The surface that this binder covers on centrosomal protein of 44 kDa is a patchwork of helices and loops, where the start of the target's chain meets a stretch from further along its sequence. It mixes aromatic and aliphatic side chains with charged groups and exposed backbone.

The target's sequence is: MATGDLKRSLRKLEKVLRLLNYPKEVDYVGLMKGDTAAALPIISYSLTSYSPYVTEYLMECNVELIAKNDVRFIDTVYKLLRDQFDHKPILTKKQFLQHGFAEWKIQIICDILNCVIKKHKELCGANKTPSQPRKKISQNHSEPSSSNEKTPAEPVSIDVTGRFMTSGKVEKIQRKCAV

The starting design, a 94-residue minibinder, is: GGDEEEIISNLKDLFKLFQELAAENGVSKEDLQEEYQDFMANVADLLDNDDDDDDDDYYDEEETPENKKIIKQGKVQDAFTSRMIDFIESKKSQ

Structure prediction before any mutation:
């Protein structure tokens, strides 16, 4: 719950990002200013790259994980929070898209990440069978497959304007069209 | 009352974050403290003069007491945060 304490919200976010093994740098200045663009890579990672189980679940629910722009992406996020996670964000979609509301946006990010972690655990528990074939998705850890050379395949690409790298450097990224 | 005290308490805690950020960026603690004290001296006036203006926010649904509180706190915190960050950035560029 938001308490008007931005520092506490940032610490919560850092803890949750560690739980997800978030691999990119975080735009903390953007987050502190309430810049929505700073939030999008984090949310996108949680939905498309953290857990193949969650990503597959959302695709089976017909959630559109590929969006034309930030507004469409956030619209999708708000719908999935309502429909799949039964969670009402503290800010409206309009407020989330506007500049400002830094602490509340950070709290919403944390809420999204926690919903994803919870769903991941539910799906992993439900799919725990000894005879199940191996799954190879981004962030696959070794032990189960004995194959050590697996290249992760991204299940869905979500473009966020102006933030993603193309060759290990930060450059403006073109919106990905469906292939 | 209680809402103003809560906002002031949250800004005081938030200032600790900017003290750390200023130290990391080589910005004088005394200069940051002065900027903070100037903002805090005007918080009560800011809350009295700047609250409840219909032009500042759009309302999609009915206006609840909790939503009014979020908007008011958000405006004050955004103003504080922007001022501290801009101050730190301006000083580290000198």
């Amino acid at each position: 719950m938001a308490t008007g304490d931005l520092k506490r919200s940032l610490r919560k976010l850092e803890k949750v990002l560690r739980l997800l093994n978030y691999p990119k740098e975080v735009d903390y200045v953007g987050l502190m200013k309430g810049d929505t663009a700073a939030a999008l890579p984090i949310i996108s990672y949680s939905l498309t790259s953290y857990s193949p189980y969650v990503t597959e679940y959302l695709m089976e629910c017909n959630v559109e994980l590929i969006a034309k722009n930030d507004v469409r992406f956030i619209d999708t996020v708000y719908k999935l929070l309502r429909d799949q996670f039964d969670h009402k964000p503290i800010l409206t979609k309009k407020q989330f898209l506007q500049h400002g509301f830094a602490e509340w946006k950070i709290q919403i990010i944390c809420d999204i990440l926690n919903c994803v972690i919870k769903k991941h655990k539910e799906l992993c528990g439900a799919n725990k069978t000894p005879s199940q074939p191996r799954k190879k998705i981004s962030q696959n850890h070794s032990e189960p497959s004995s194959s050590n050379e697996k290249t992760p395949a991204e299940p869905v690409s979500i473009d966020v304007t102006g933030r993603f790298m193309t060759s290990g450097k930060v450059e403006k990224i073109q919106r990905k069209c469906a292939v | 009352g209680g809402d103003e005290e809560e906002i002031i308490s949250n800004l005081k805690d938030l200032f600790k974050l900017f003290q750390e950020l200023a130290a990391e960026n080589g910005v004088s603690k005394e200069d940051l403290q002065e900027e903070y004290q100037d903002f805090m001296a005007n918080v009560a006036d800011l809350l009295d003069n700047d609250d409840d203006d219909d032009d500042d926010d759009y309302y999609d649904e009915e206006e609840t007491p909790e939503n009014k509180k979020i908007i008011k706190q958000g405006k004050v915190q955004d103003a504080f945060t922007s001022r501290m960050i801009d101050f730190i950035e301006s000083k580290k560029s000198q």

All structures and binding outcomes described here are computed predictions, and none comes from an experiment. Each step makes one or more changes to the best design so far. At first that is the starting design, which the model cannot place on the target with confidence.

For L14A+I70E+D78N, the model expects binding to fall. Position 14 lies in the binder's helix 1, and positions 70 and 78 in helix 4. Neither design docks reliably, so contacts cannot explain the loss, and the starting design stays.

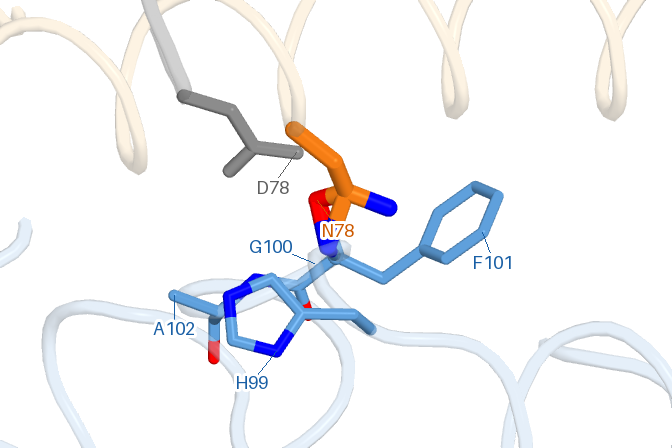
The binder's D78N change is shown with the old side chain in gray, the new one in orange, and target residues H99, G100, F101 and A102 in blue. The close-ups each come from a single predicted structure, whose polar contacts are dashed; the discussion ignores those that don't recur across predictions.

When G74A is introduced into helix 4, predicted binding improves greatly. The binder now takes up a defined position, with A74 resting against the target's F101 and W104. Alanine offers these rings a methyl group and also favors a helix more than glycine does, and either effect may contribute. This variant becomes the best design so far.

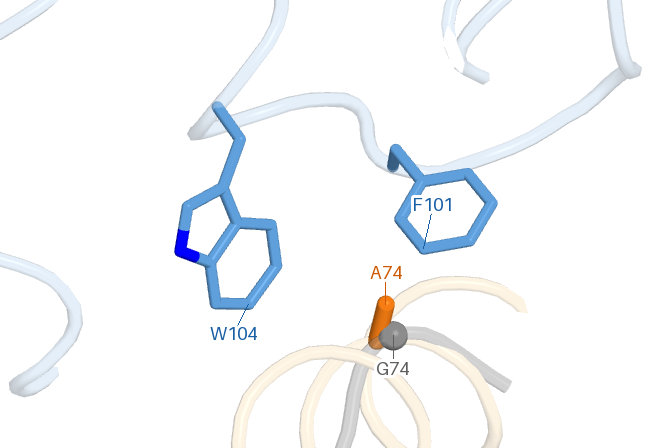
G74A is shown with the target's F101 and W104.

One would expect the L17Q+E61T+N67H variant to bind more weakly than the best design so far. In helix 1, L17 lies against target K7; glutamine keeps that contact, reaches D5 and hydrogen bonds to the target backbone at G4, L6 and K7. Loop position 61 stays unengaged, and position 67 in helix 4 keeps its hydrogen bond to target Q95. The binder moves, however, bringing L14 onto target G4 while I71 and Q77 leave target F101 and W104. Those losses may outweigh the added hydrogen bonds, and the changes are dropped.

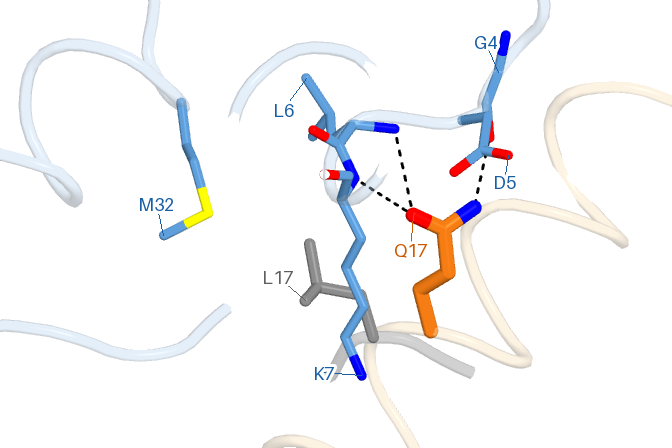
L17Q is shown with the target's G4, D5, L6, K7 and M32.

For I71N, in helix 4, the model expects binding to hold. Isoleucine's contact with target F101 gives way to a hydrogen bond from asparagine to target Q95, and binder N10 loses its packing against target G4 as the complex adjusts. The trade appears roughly even, so I71 stays.

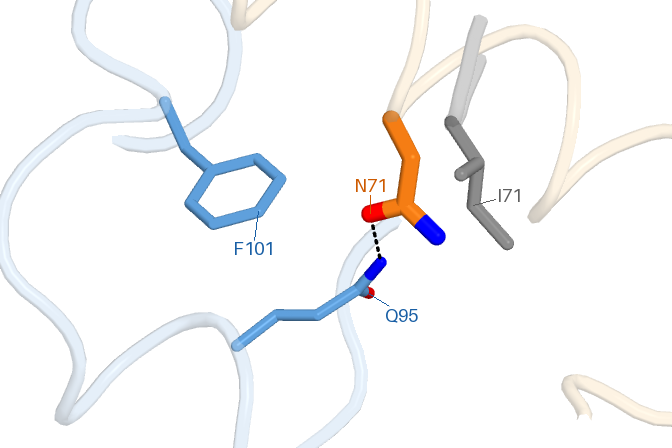
I71N is shown with the target's Q95 and F101.

When D13H+L14F+I71M is introduced, predicted binding is greatly weakened. Beforehand, D13 in helix 1 grazes target G4, while L14 and I71 sit against target L6 and F101. Afterward, the model finds no reliable placement. The reshaped hydrophobic side chains may fit poorly, but this step cannot separate the three changes.

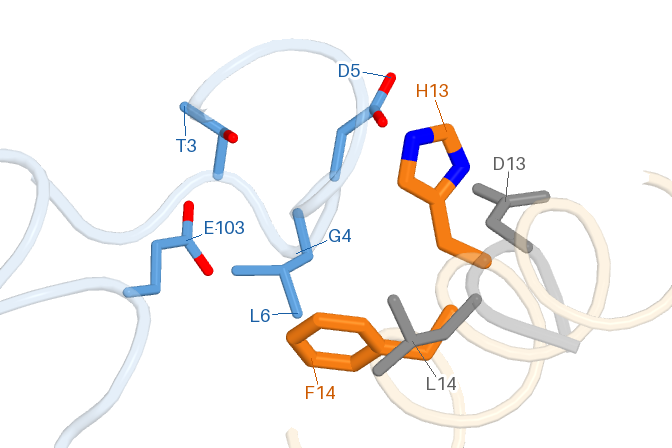
L14F and D13H are shown with the target's T3, G4, D5, L6 and E103.

One would expect the I70F variant to bind less tightly. From helix 4, I70 nestles among the target's I90, F101 and W104. Phenylalanine keeps both aromatic partners but exchanges I90 for target M1 and L91. The larger ring seems to nudge the binder aside, since its N10 and Q73 no longer rest against target G4 and W104.

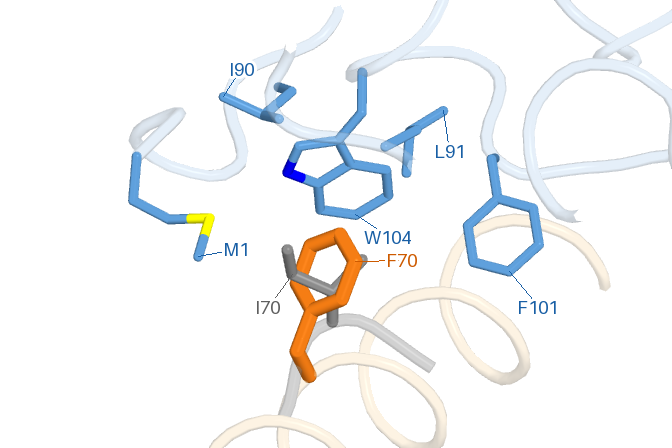
I70F is shown with the target's M1, I90, L91, F101 and W104.

For L17K, the model expects binding to fall sharply. Leucine lies against target K7, whose long hydrocarbon stem can suit a nonpolar neighbor. The new lysine loses that contact and only brushes target M32 in a repositioned complex. Repulsion between the two lysines is a plausible cause, along with the lost packing.

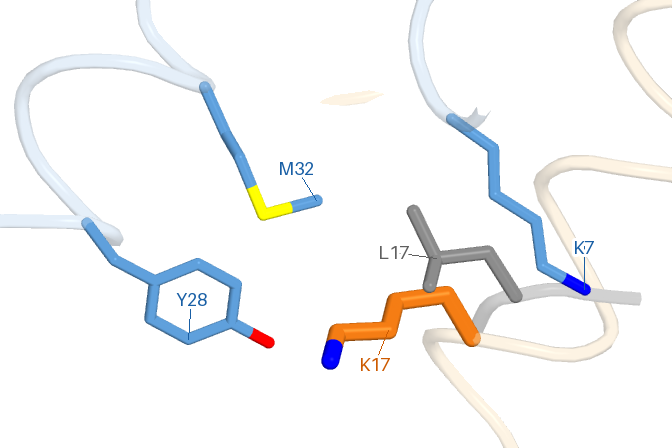
L17K is shown with the target's K7, Y28 and M32.

When I70A is introduced, modelled binding becomes much weaker. Isoleucine spans target I90, F101 and W104, and with alanine the binder no longer docks convincingly. A methyl group is probably too small to fill the space. Together with I70F, this suggests that the site selects for size and shape as well as hydrophobicity.

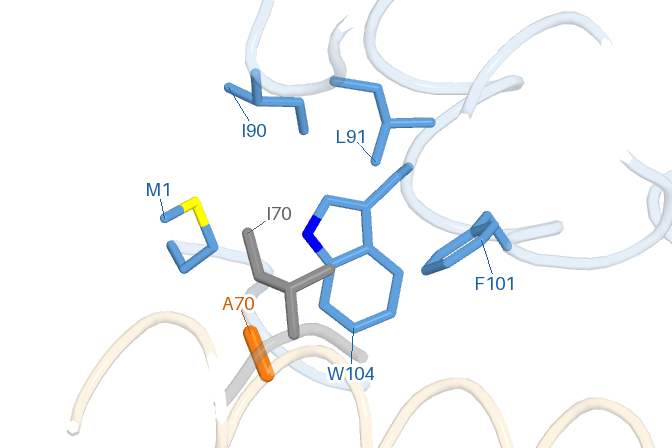
I70A is shown with the target's M1, I90, L91, F101 and W104.

One would expect the E20D+N25W+I85F variant to bind about as tightly as the best design so far. In helix 1, shortening E20 removes its salt bridge to target K7, and position 25 has no lasting partner either way. In helix 4, F85 covers target V29, M32 and K33 just as isoleucine does. The binder also slides, losing Q77's contact with target W104, D78's hydrogen bond to the backbone of target A102, and D86's salt bridge to target K33. The contacts do not explain why these losses cost so little. The changes are not kept.

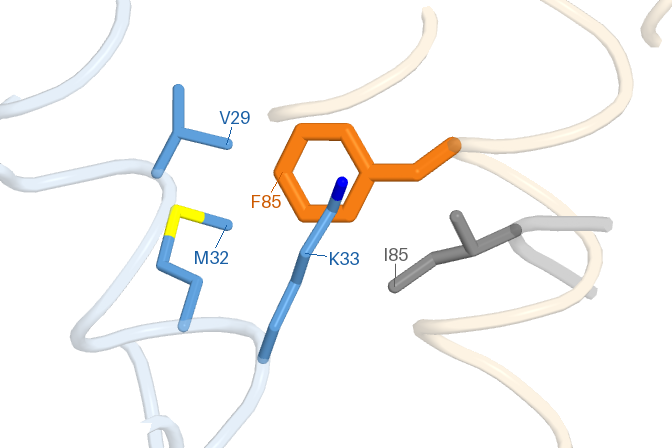
I85F is shown with the target's V29, M32 and K33.

For E61F, the model expects a steep drop in binding. E61 sits in a binder loop with no persistent hold on the target, yet the variant cannot be placed reliably. No lost contact of the glutamate accounts for this, so the effect may be indirect.

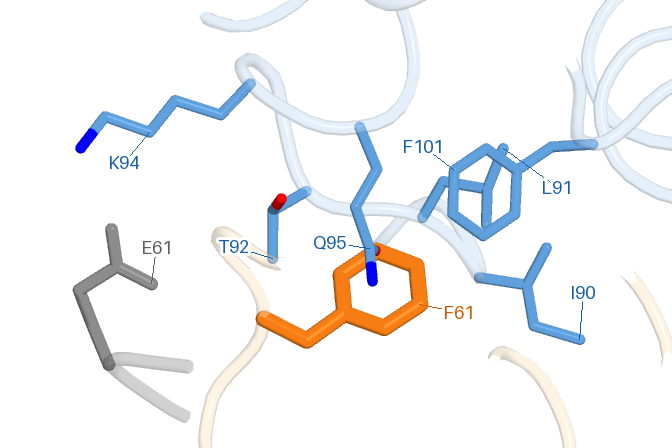
E61F is shown with the variant laid onto the earlier design's pose, alongside the target's I90, L91, T92, K94, Q95 and F101.

When L17F+E20R+Q77N is introduced, predicted binding weakens. F17 reaches target L6 and M32 as well as K7, but R20 puts a positive charge beside K7 where glutamate forms a salt bridge. In helix 4, Q77 hydrogen bonds to target E103 and leans on W104, whereas the shorter asparagine only skims them. The binder moves, parting I70 and I71 from target F101 and loosening N10 from target G4. Any of these losses could contribute.

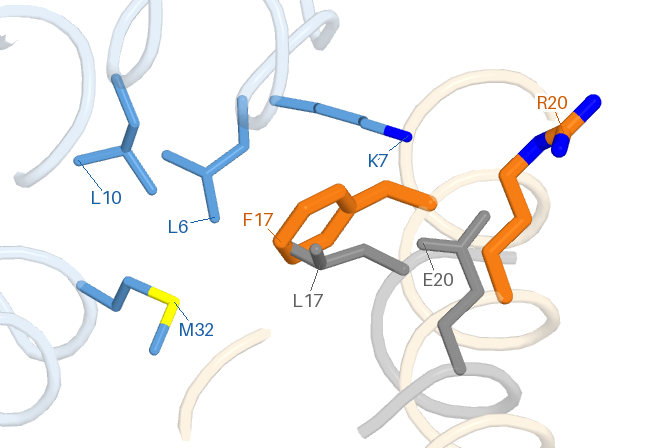
L17F and E20R are shown with the target's L6, K7, L10 and M32.

One would expect the E61I variant to bind far more weakly. Again, replacing a glutamate with no regular target partner leaves the docking uncertain. Both hydrophobic replacements fare badly, and threonine appears in a weaker combination, so this loop may need glutamate's charge or conformational preferences. The contacts cannot settle the question.

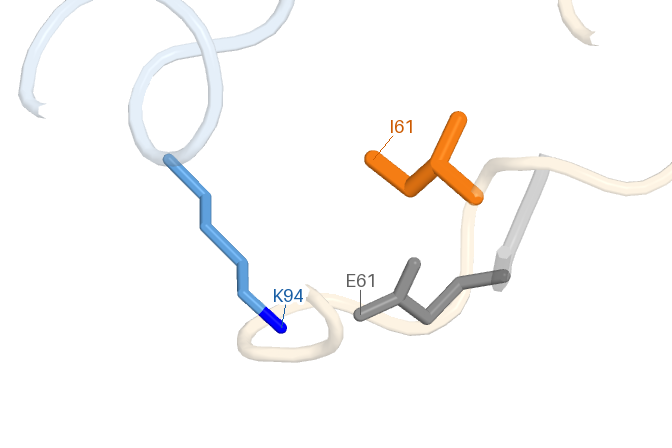
E61I is shown with the target's K94.

For Q77G, the model expects binding to decline. Removing the side chain removes both the hydrogen bond to target E103 and the contact with W104, leaving a faint touch on target T3 as the binder resettles. Glycine may also make helix 4 less stable.

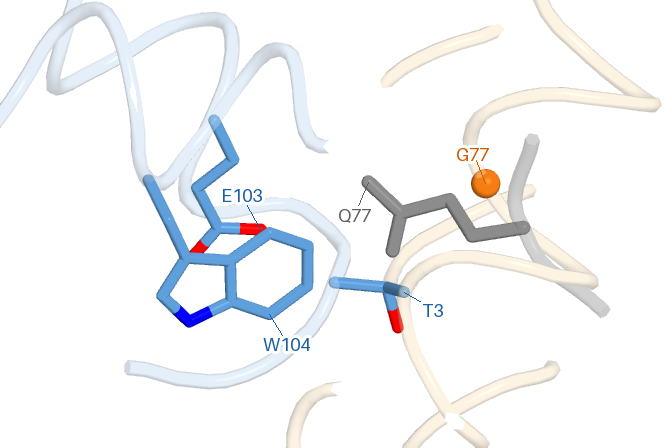
Q77G is shown with the target's T3, E103 and W104.

When N10T+N25I+T81L is introduced, predicted binding is essentially unchanged. In helix 1, threonine gives up N10's packing and backbone hydrogen bond with target G4, while position 25 remains unengaged. In helix 4, T81's glancing contacts with target L6 and M32 give way to firmer packing of leucine against L6. Gain and loss may cancel in the altered arrangement, and the best design so far still carries only G74A.

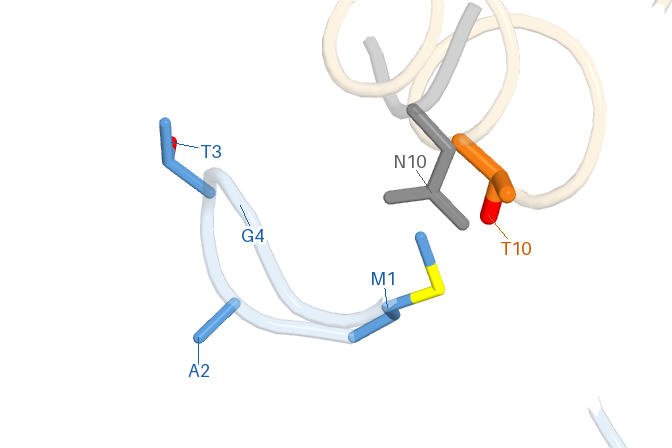
N10T is shown with the target's M1, A2, T3 and G4.

One would expect the I71F variant to bind much less tightly. Both side chains meet target F101, so the contacts alone do not explain the drop. The binder does change position, which suggests that a rigid ring is harder to accommodate here than isoleucine or asparagine.

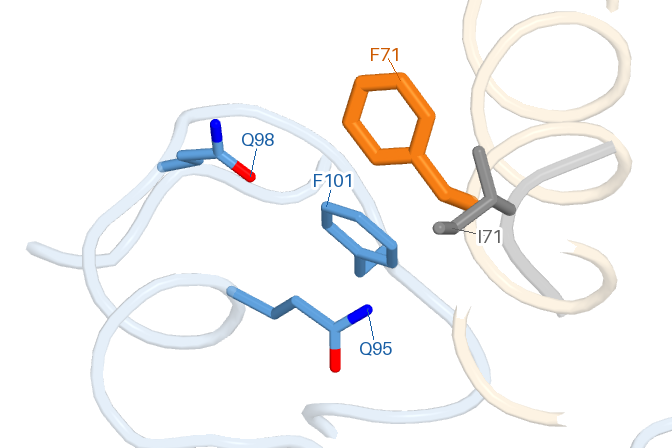
I71F is shown with the target's Q95, Q98 and F101.

For N10Q+L21M+Q73K, the model expects binding to rise. In helix 4, K73 preserves glutamine's contact with target W104 and adds a salt bridge to target E103 and a hydrogen bond to the backbone of target G4. Lysine suits such a spot, having a nonpolar stem and a charged tip. In helix 1, position 10 moves from target G4 to D5, and M21 lightly touches target M32 where leucine has no stable partner. As the binder settles, D13 gains a salt bridge to target K7 and Q77 leaves target W104. K73 offers an appealing explanation, but no variant isolates it. All three changes are carried forward.

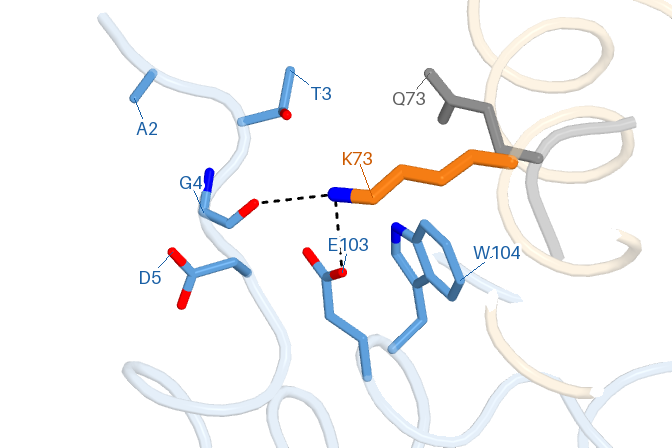
Q73K is shown with the target's A2, T3, G4, D5, E103 and W104.

When E24R is introduced into this new best design, predicted binding stays about the same. The modelled placement changes, but neither glutamate nor arginine at this helix 1 position engages the target consistently, which may be why reversing the charge matters little. E24 is retained.

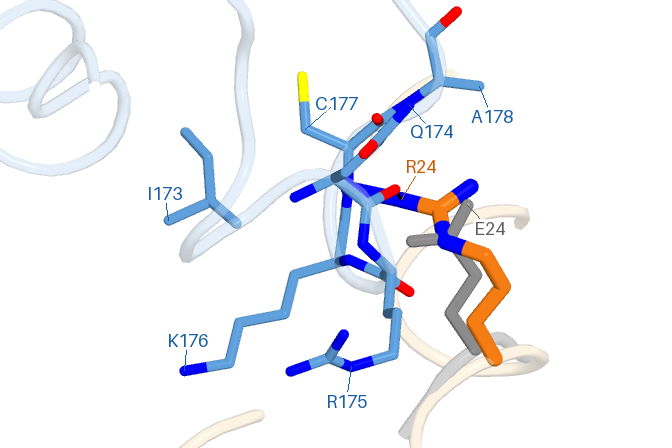
E24R is shown with the old binder laid onto the new pose, alongside target residues I173 through A178.

The best design overall carries N10Q+L21M+Q73K+G74A. It is predicted to bind far better than the starting design, with a confidently modelled interface.

Its sequence is: GGDEEEIISQLKDLFKLFQEMAAENGVSKEDLQEEYQDFMANVADLLDNDDDDDDDDYYDEEETPENKKIIKKAKVQDAFTSRMIDFIESKKSQ

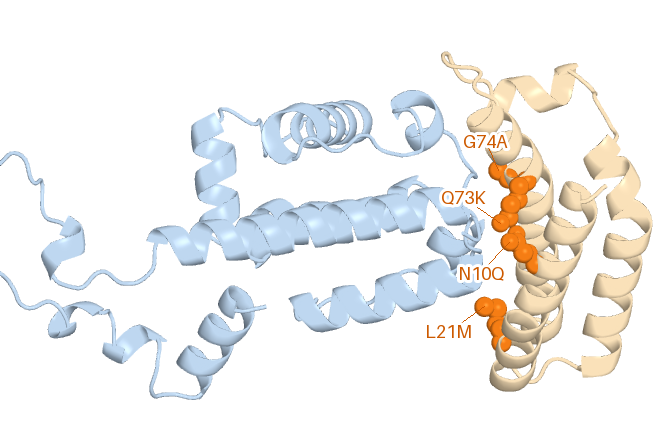
The whole final complex is shown with the target in pale blue, the binder in pale orange, and the side chains that differ from the start as orange spheres.

Against this target, the predictions favor a helix that presents closely fitting nonpolar side chains to the target's F101 and W104. On the binder, that means alanine at 74, the one change that brings a large predicted gain by itself, and isoleucine at 70, which outperforms both a smaller and a larger residue. Binder I71 and Y58 also meet target F101, although position 71 tolerates an asparagine that bonds to target Q95.

Around this center, the favored design has polar partners for the target's charges and backbone. Binder K73 and Q77 engage target E103, N67 bonds to target Q95, and D78 bonds to the backbone of target F101 and A102. Further along helix 4, T81 bonds to the backbone of target M32, a hydrophobic residue at 85 covers target V29, M32 and K33, and D86 pairs with that lysine. Helix 1 supplies Q10 against target D5, leucines at 14 and 17 along target L6 and K7, F18 against target M32, and an acidic D13 beside target K7.

The predictions disfavor positive charge on the binder near target K7, phenylalanine at binder position 70 or 71, a shortened side chain at 70 or 77, and hydrophobic replacements for the loop residue E61, even though it has no steady partner on the target. They favor judging each new contact by what happens across the whole interface, since a local gain can come with losses elsewhere.